The target was a bacterial protein annotated as containing a putative restriction endonuclease domain, and the binder was a 119-residue nanobody (VHH).

Target sequence: MGEGPGYWPAAPDLVVEVMSPSDRLTPVAKKVRDWLEAGTRIVIVVNSRRRNVTVHKPDEEPTIPTEEDTLDGGDVVPGWEMPVKNIFN

Starting nanobody sequence: QVQLQESGGGLVQAGGSLRLSCAASGIAISISDMAWYRQTPGKQRERIAIITSSGSIDYVDSVKGRFTISRDDAKNTMYLQMNSLIPEDTAVYYCNLDNSTPRRLLIFWGRGTQVTVSS

The two are predicted to dock like this:
Amino acid sequence: MGEGPGYWPAAPDLVVEVMSPSDRLTPVAKKVRDWLEAGTRIVIVVNSRRRNVTVHKPDEEPTIPTEEDTLDGGDVVPGWEMPVKNIFN
Amino acid sequence: QVQLQESGGGLVQAGGSLRLSCAASGIAISISDMAWYRQTPGKQRERIAIITSSGSIDYVDSVKGRFTISRDDAKNTMYLQMNSLIPEDTAVYYCNLDNSTPRRLLIFWGRGTQVTVSS
């Protein structure tokens, strides 16, 4: 992490990861952990097969918004929004 | 690794112009939506201009007619031409990249470049 001033390879600040039908949960959980350890501040996992969404943040329990909720970037990506009901249409 | 590097900020007198650049590496801007945000102390970042991967452009009202967003896909660089600057334009300007693939949406920020407009 914190290497060299002025030039810095950066993890994305926010990731939405859409599981393919062939993805298994254990490898996806590792991807989420890897993103968060690399500095990503919000990881959103979309499971199209089960039609659910899980929101991961560092040092917090994951949350599962309902289809009536709208995902937003909060302080991380101000103004970014994604209505949950629109993800699966 | 993906990196966004802003440049072109600085101190300028009111009525002046600046051109900001955002050079991207590790990802093609041609398949991404790109935007400029700005932030003043104590406030949240505000998106002021966006250029989509399809070439659609939009601005907030406060900069329409004064600012022009553009990109050069061959140089993998986005620009913001800022004309008729006023003190209220003083802010840190951030490059933002939204890259969407069938399986993943990635959002990146640059480190920001300071623009200071003196009266």

The target site spanned strand residues D13–V18 and E81, helical residues K31 and W35, and loop segments M1–E3, W8–P12 and V77–W80. Both chains were numbered sequentially, without an antibody numbering scheme. All structures and binding changes came from computational assessment of predicted interfaces, and none was measured. Each variant was built from, and compared with, the best design so far, termed the incumbent. The first incumbent was the starting nanobody, which could not be placed reliably on the target.

### Variant 1

In the model, the CDR3 mutation R103Q rendered the binder less sticky toward the target. It exchanged a positive side chain for a neutral amide. Neither design had a dependable binding mode, so contacts could not explain the decline. The starting sequence was retained.

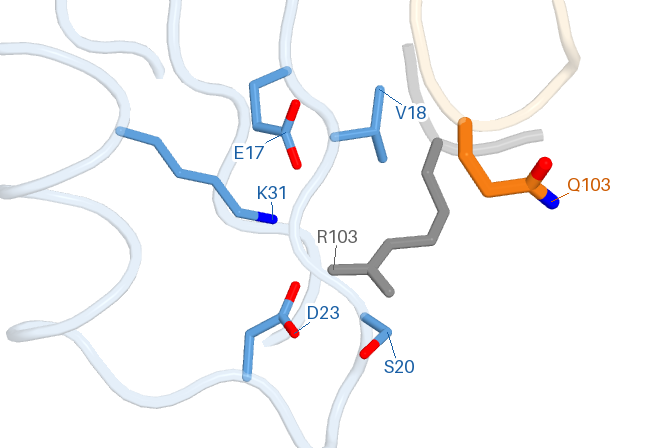
Binder mutation R103Q with target E17, V18 and K31; close-ups show old side chains in gray, new ones in orange and target residues in blue. In every panel, a dashed line is a polar contact in that particular model; some don't hold up in repeat predictions, and the text doesn't count them.

### Variant 2

Taken together, L105I, I107F and F108L in CDR3 appeared to disfavor predicted binding. All three preserved hydrophobic character while altering shape. The binder's placement remained uncertain, leaving no structural explanation, and the set was discarded.

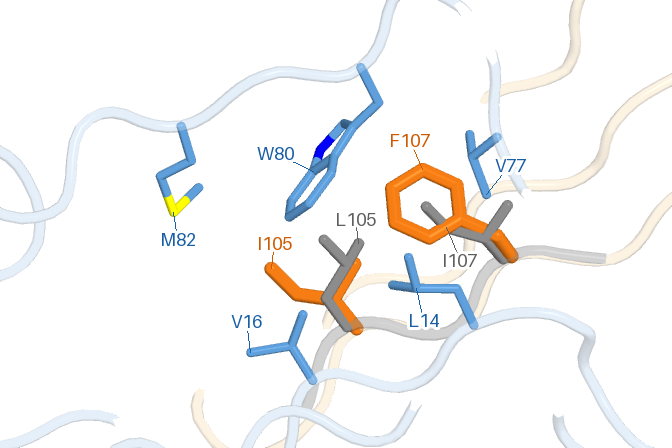
Binder mutations I107F and L105I with target L14, V16 and W80.

### Variant 3

With G26V in CDR1 and R103K and F108W in CDR3, the nanobody was predicted to be a better binder than the incumbent. A defined binding mode emerged. Binder W108 rested against target W8 and P12, V26 grazed target W8 and P9, and K103 formed a backbone hydrogen bond with target V18.

Binder L105 and I107 continued this main-chain pairing along target V16, L14 and D13, much like an added β-strand. The broad tryptophan ring plausibly suited the aromatic and proline surface, although no mutation was tested alone. This variant became the incumbent.

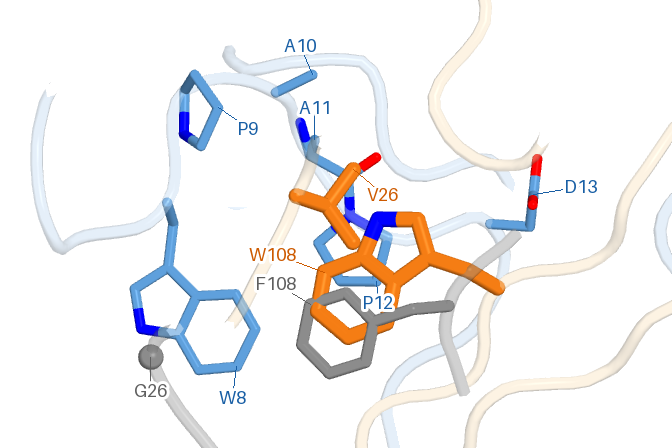
Binder mutations F108W and G26V with target W8, P9 and P12.

### Variant 4

Against the incumbent, the variant carrying R104F, L105H and I107M was predicted to bind far more weakly. Binder R104 had formed a salt bridge with target E17 and contacted W35, while L105 had covered target V16 and I107 had lain against target L14 and W80. The variant had no reliable placement. Losing the salt bridge or disturbing the nonpolar contacts could have contributed, and the set was dropped.

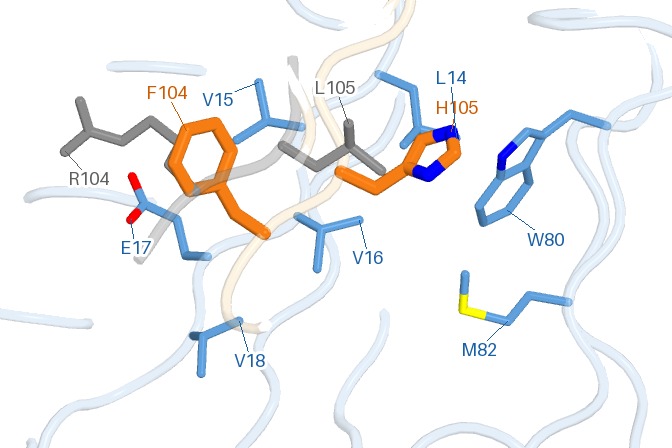
Binder mutations R104F and L105H, overlaid on the earlier design's pose, with target L14, V16 and E17.

### Variant 5

L105E rendered the binder much less sticky in the model. Binder L105 had engaged target V16 through both backbone hydrogen bonding and nonpolar contact, whereas the glutamate variant lacked a well-defined complex. Glutamate retains the same backbone groups, so the likely cost was placing a charge against a hydrophobic surface. Leucine was kept.

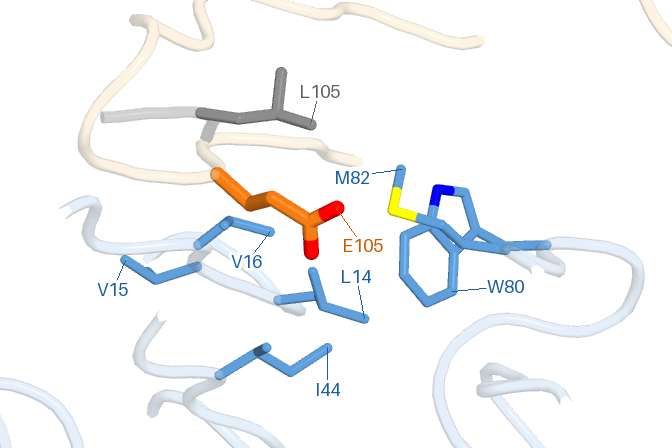
Binder mutation L105E, overlaid on the earlier design's pose, with target L14, V16 and W80.

### Variant 6

In combination, I27V in CDR1 and N99D and P102V in CDR3 appeared to disfavor modelled binding. Binder I27 had rested against target W8, while N99 and P102 had only brushed target W8 and V18, respectively. The binding mode became uncertain. A shorter side chain, a new charge near the tryptophan or a looser loop could each have been responsible. None was retained.

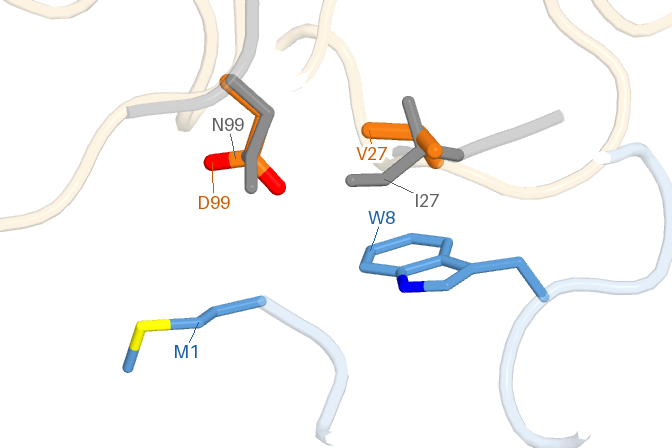
Binder mutations I27V and N99D with target M1 and W8.

### Variant 7

R104N, L105V and I107T gave what was likely a much poorer binder than the incumbent, according to the prediction. All three shortened side chains along the paired CDR3 segment, which no longer had a clear position on the target. Asparagine could not preserve the salt bridge to target E17, and valine and threonine presumably offered less nonpolar surface to target V16, L14 and W80. The incumbent stood.

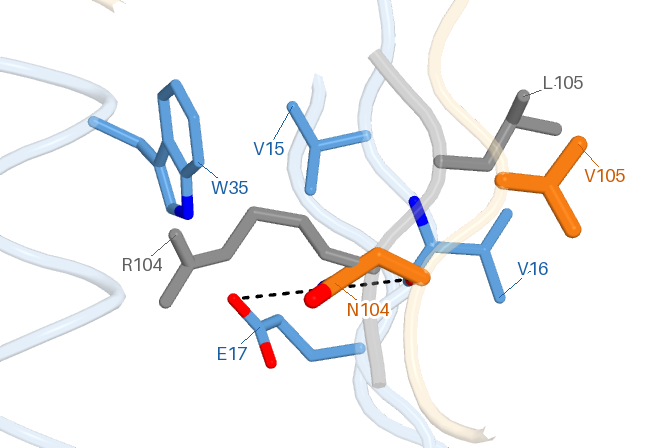
Binder mutations R104N and L105V with target V16, E17 and W35.

### Variant 8

Compared with the incumbent, the R104K variant was computed to bind more weakly, and its placement was unreliable. Binder R104 had paired with target E17 but also sat close to the like-charged target K31. Lysine may have retained that repulsion while losing the flat guanidinium group available for contacts with target E17 and W35. Conserving the charge was not enough, and the mutation was discarded.

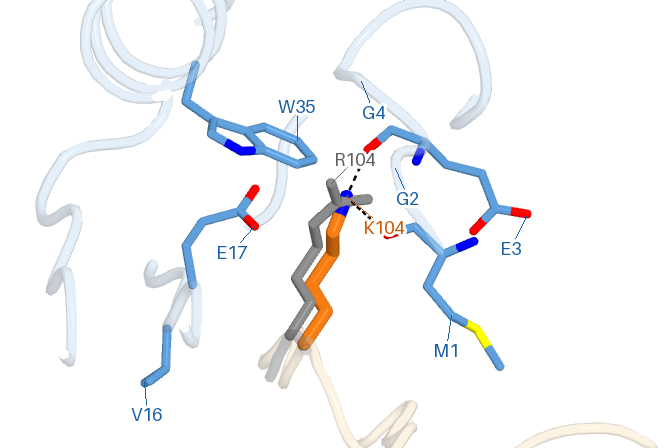
Binder mutation R104K with target E3, E17 and W35.

### Variant 9

In the model, I27D, R104S and L106D rendered the binder far less sticky. Binder L106 had nestled among target W8, P12, V15 and W35, I27 had also contacted target W8, and R104 had paired with target E17. No dependable complex remained. Two carboxylates were probably ill suited to this nonpolar patch, although their effects could not be separated from that of the serine. The set was dropped.

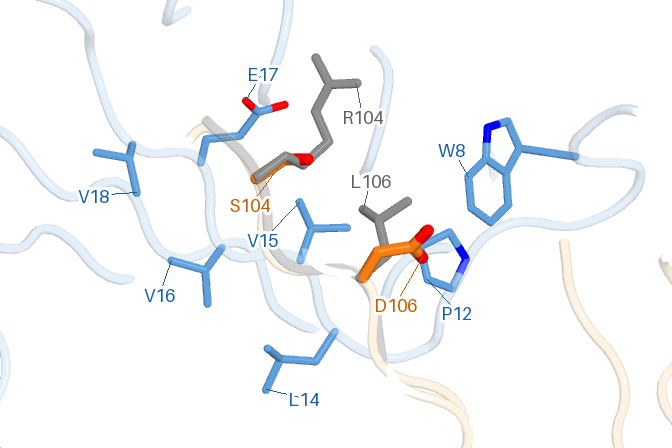
Binder mutations R104S and L106D, overlaid on the earlier design's pose, with target W8, P12, V15 and E17.

### Variant 10

Taken together, K103T, L105G and I107T appeared to strongly disfavor predicted binding. The original residues had made backbone hydrogen bonds to target V18, V16, L14 and D13, but the variant could not be positioned with confidence. Glycine removes the side chain and favors strand conformations poorly, so it may have weakened both packing and pairing. The threonines' roles were unresolved, and the incumbent was kept.

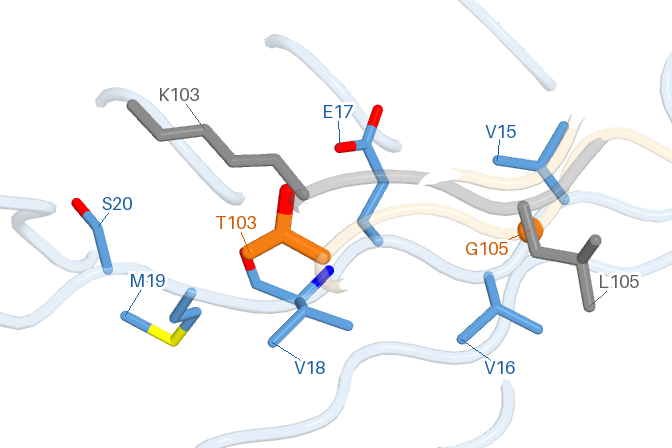
Binder mutations K103T and L105G, overlaid on the earlier design's pose, with target V16 and V18.

### Variant 11

L106I was predicted to give a poorer binder than the incumbent. Binder L106 had contacted target W8, P12, V15 and W35, whereas its isomer left the binding mode unsettled. Isoleucine is similarly hydrophobic but branches closer to the backbone, suggesting that this patch was sensitive to shape. Leucine was retained.

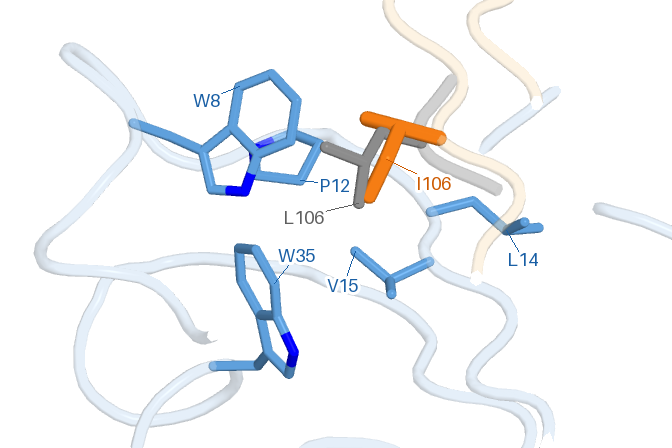
Binder mutation L106I with target W8, P12, V15 and W35.

### Variant 12

Set against the incumbent, the R104Q variant was predicted to bind much more tightly. Binder R104 had made a salt bridge with target E17 and touched W35, at the price of lying near target K31. Q104 instead hydrogen-bonded to target E17 and the backbone of E3, and lay against target G2 and E17. Binder K103 also gained contact with target M1.

A neutral amide apparently relieved the charge repulsion while engaging the target's N-terminus. The earlier neutral replacements, phenylalanine, asparagine and serine, lacked glutamine's combination of reach and polarity, but all had been accompanied by other mutations. This variant became the incumbent.

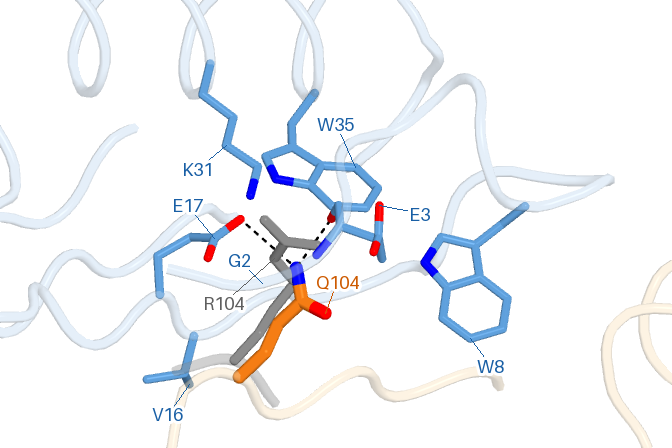
Binder mutation R104Q with target G2, E3, E17 and K31.

### Variant 13

T52Y in CDR2, together with L105E and I107Y, rendered the modelled binder far less sticky. Binder T52 had made no consistent target contact, whereas L105 had covered target V16 and I107 had met target L14 and W80. The complex became poorly defined. Because L105E alone had been highly unfavorable in variant 5, the result said little about either tyrosine. None was carried forward.

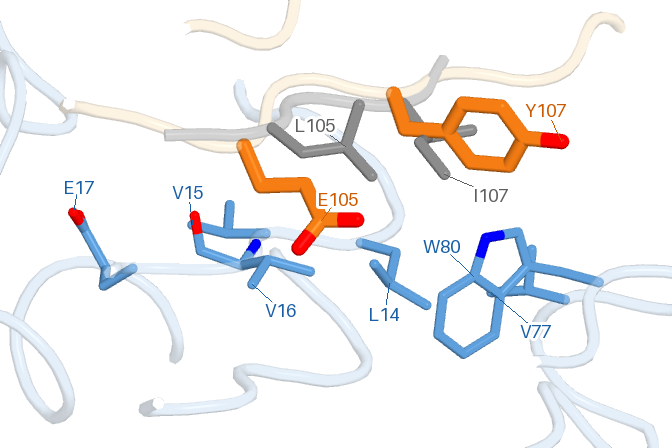
Binder mutations I107Y and L105E, overlaid on the earlier design's pose, with target L14, V16 and W80.

### Variant 14

Taken on its own, L106I, now in the Q104 background, appeared to strongly disfavor predicted binding. Binder I106 kept leucine's contacts with target W8, P12 and W35 but lost V15. Binder W108 also lost its contact with target A11 and its hydrogen bonds to the target backbone at A10 and A11, although binder V26 gained packing against target P9. The altered branching seemed to both fit less well and disturb the nearby tryptophan. Leucine again stayed.

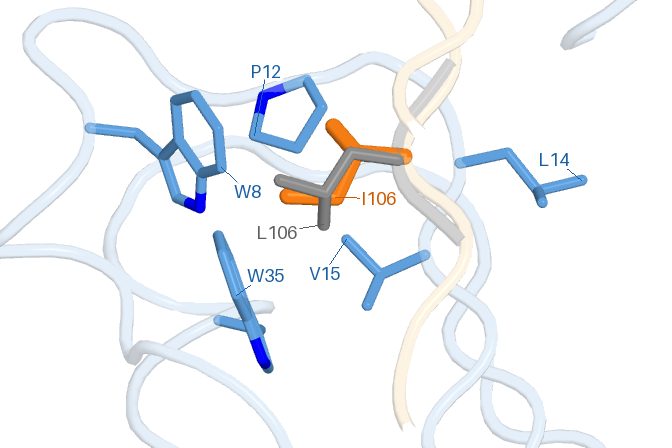
Binder mutation L106I with target W8, P12, V15 and W35.

### Variant 15

With P102R, L106Y and W108R, the nanobody was computed to be a much poorer binder than the incumbent. Binder P102 had only skimmed target V18, but L106 had occupied the nonpolar patch and W108 had lain against target W8, A11 and P12. No reliable arrangement was found for the variant. Tyrosine may have been too bulky, and arginine a poor substitute for the indole ring. All three were discarded.

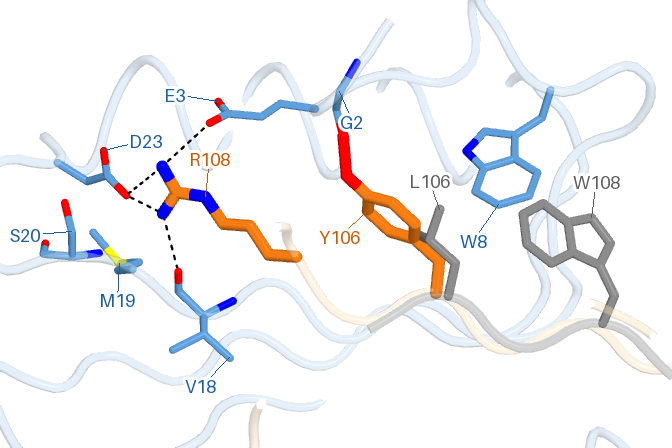
Binder mutations L106Y and W108R with target E3, W8 and V18.

### Variant 16

Relative to the Q104 incumbent, the L105E variant was predicted to bind far more weakly. Leucine's backbone pairing and side-chain contact with target V16 again gave way to an uncertain placement. The improved neighboring residue evidently did not offset a charge on this hydrophobic face, and leucine was kept.

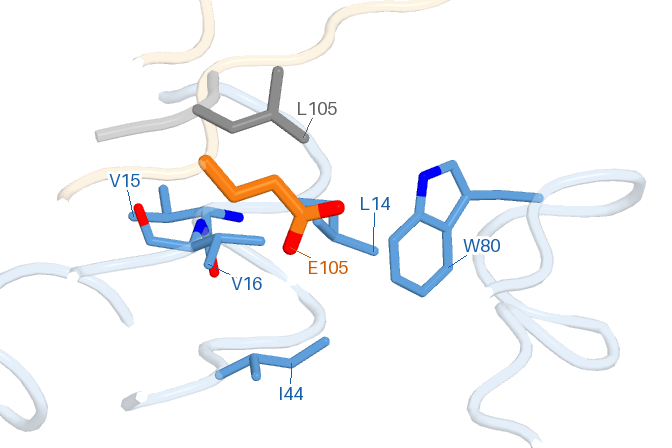
Binder mutation L105E, overlaid on the earlier design's pose, with target L14, V16 and W80.

### Variant 17

In the model, S32N in CDR1 and D98I and I107Y in CDR3 rendered the binder stickier toward the target. Binder Y107 preserved the backbone hydrogen bonds to target D13 and L14 and the packing against L14, but lost isoleucine's contact with target W80. Binder N32 lightly touched target W8, where serine had made no persistent contact, and position 98 lacked a stable target contact before and after.

Elsewhere, binder V26 and I27 gained packing against target P9, and framework Q44 against target E81, while binder W109 lost packing against target D13. The gain may have reflected a slight reseating of the nanobody and could not be assigned to one mutation. This variant became the incumbent.

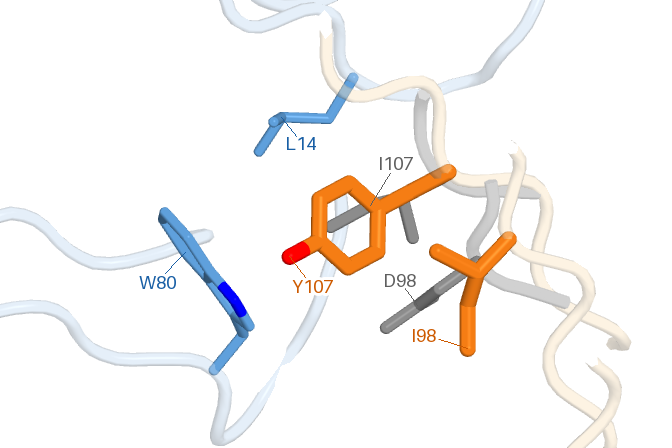
Binder mutations I107Y and D98I with target L14 and W80.

### Variant 18

By itself, I31T in CDR1 appeared to be binding-neutral in the prediction. Binder I31 had only grazed target W8, and threonine made no lasting contact. This peripheral interaction seemed to contribute little, and the incumbent was left unchanged.

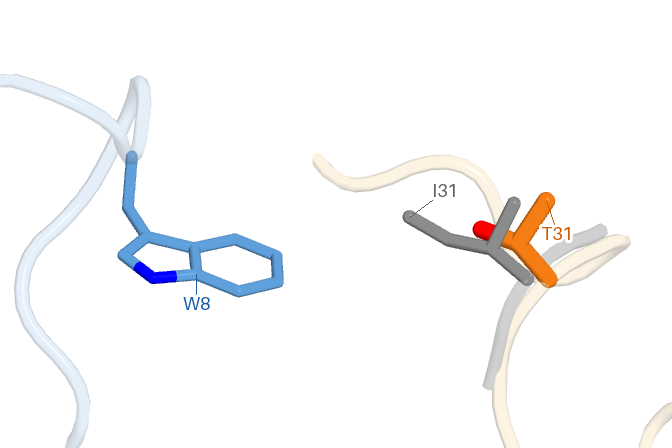
Binder mutation I31T with target W8.

### Variant 19

Y107F gave a binder predicted to be on par with the incumbent. Like tyrosine, phenylalanine paired through its backbone with target D13 and L14 and rested against L14. The hydroxyl group therefore seemed dispensable, but with no clear gain, tyrosine was retained.

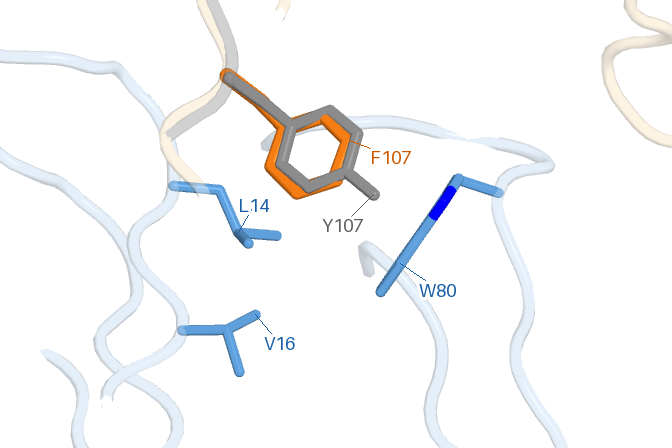
Binder mutation Y107F with target L14, V16 and W80.

### Final design and target preferences

The best design overall was variant 17, carrying G26V, S32N, D98I, R103K, R104Q, I107Y and F108W. It had a confidently modelled interface and was predicted to bind far better than the starting nanobody.

Final sequence: QVQLQESGGGLVQAGGSLRLSCAASVIAISINDMAWYRQTPGKQRERIAIITSSGSIDYVDSVKGRFTISRDDAKNTMYLQMNSLIPEDTAVYYCNLINSTPKQLLYWWGRGTQVTVSS

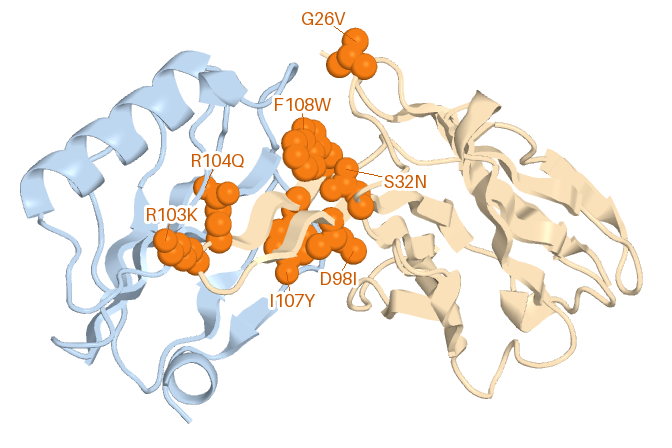
The whole final complex, with the target in pale blue, the binder in pale orange and side chains that differ from the start as orange spheres.

The predictions favored a CDR3 whose residues 103–109 ran along target D13–V18, held by backbone hydrogen bonds. At binder position 104 they favored glutamine, which linked target E17 and E3 without bringing a positive charge near target K31. They favored leucine at 105 against target V16, and leucine at 106 among target W8, P12, V15 and W35. Tyrosine and phenylalanine served equally at 107 beside target L14. Tryptophan at 108, though never isolated, combined packing against target W8 and P12 with hydrogen bonds to the target backbone at A10 and A11.

Around this core, binder V26 and I27 covered target P9, with I27 also meeting W8, and framework Q44 and R45 hydrogen-bonded to target E81 and the P78 backbone, respectively. The clearest things to avoid, according to the predictions, were glutamate at binder position 105, isoleucine at 106, and lysine or arginine in place of glutamine at 104.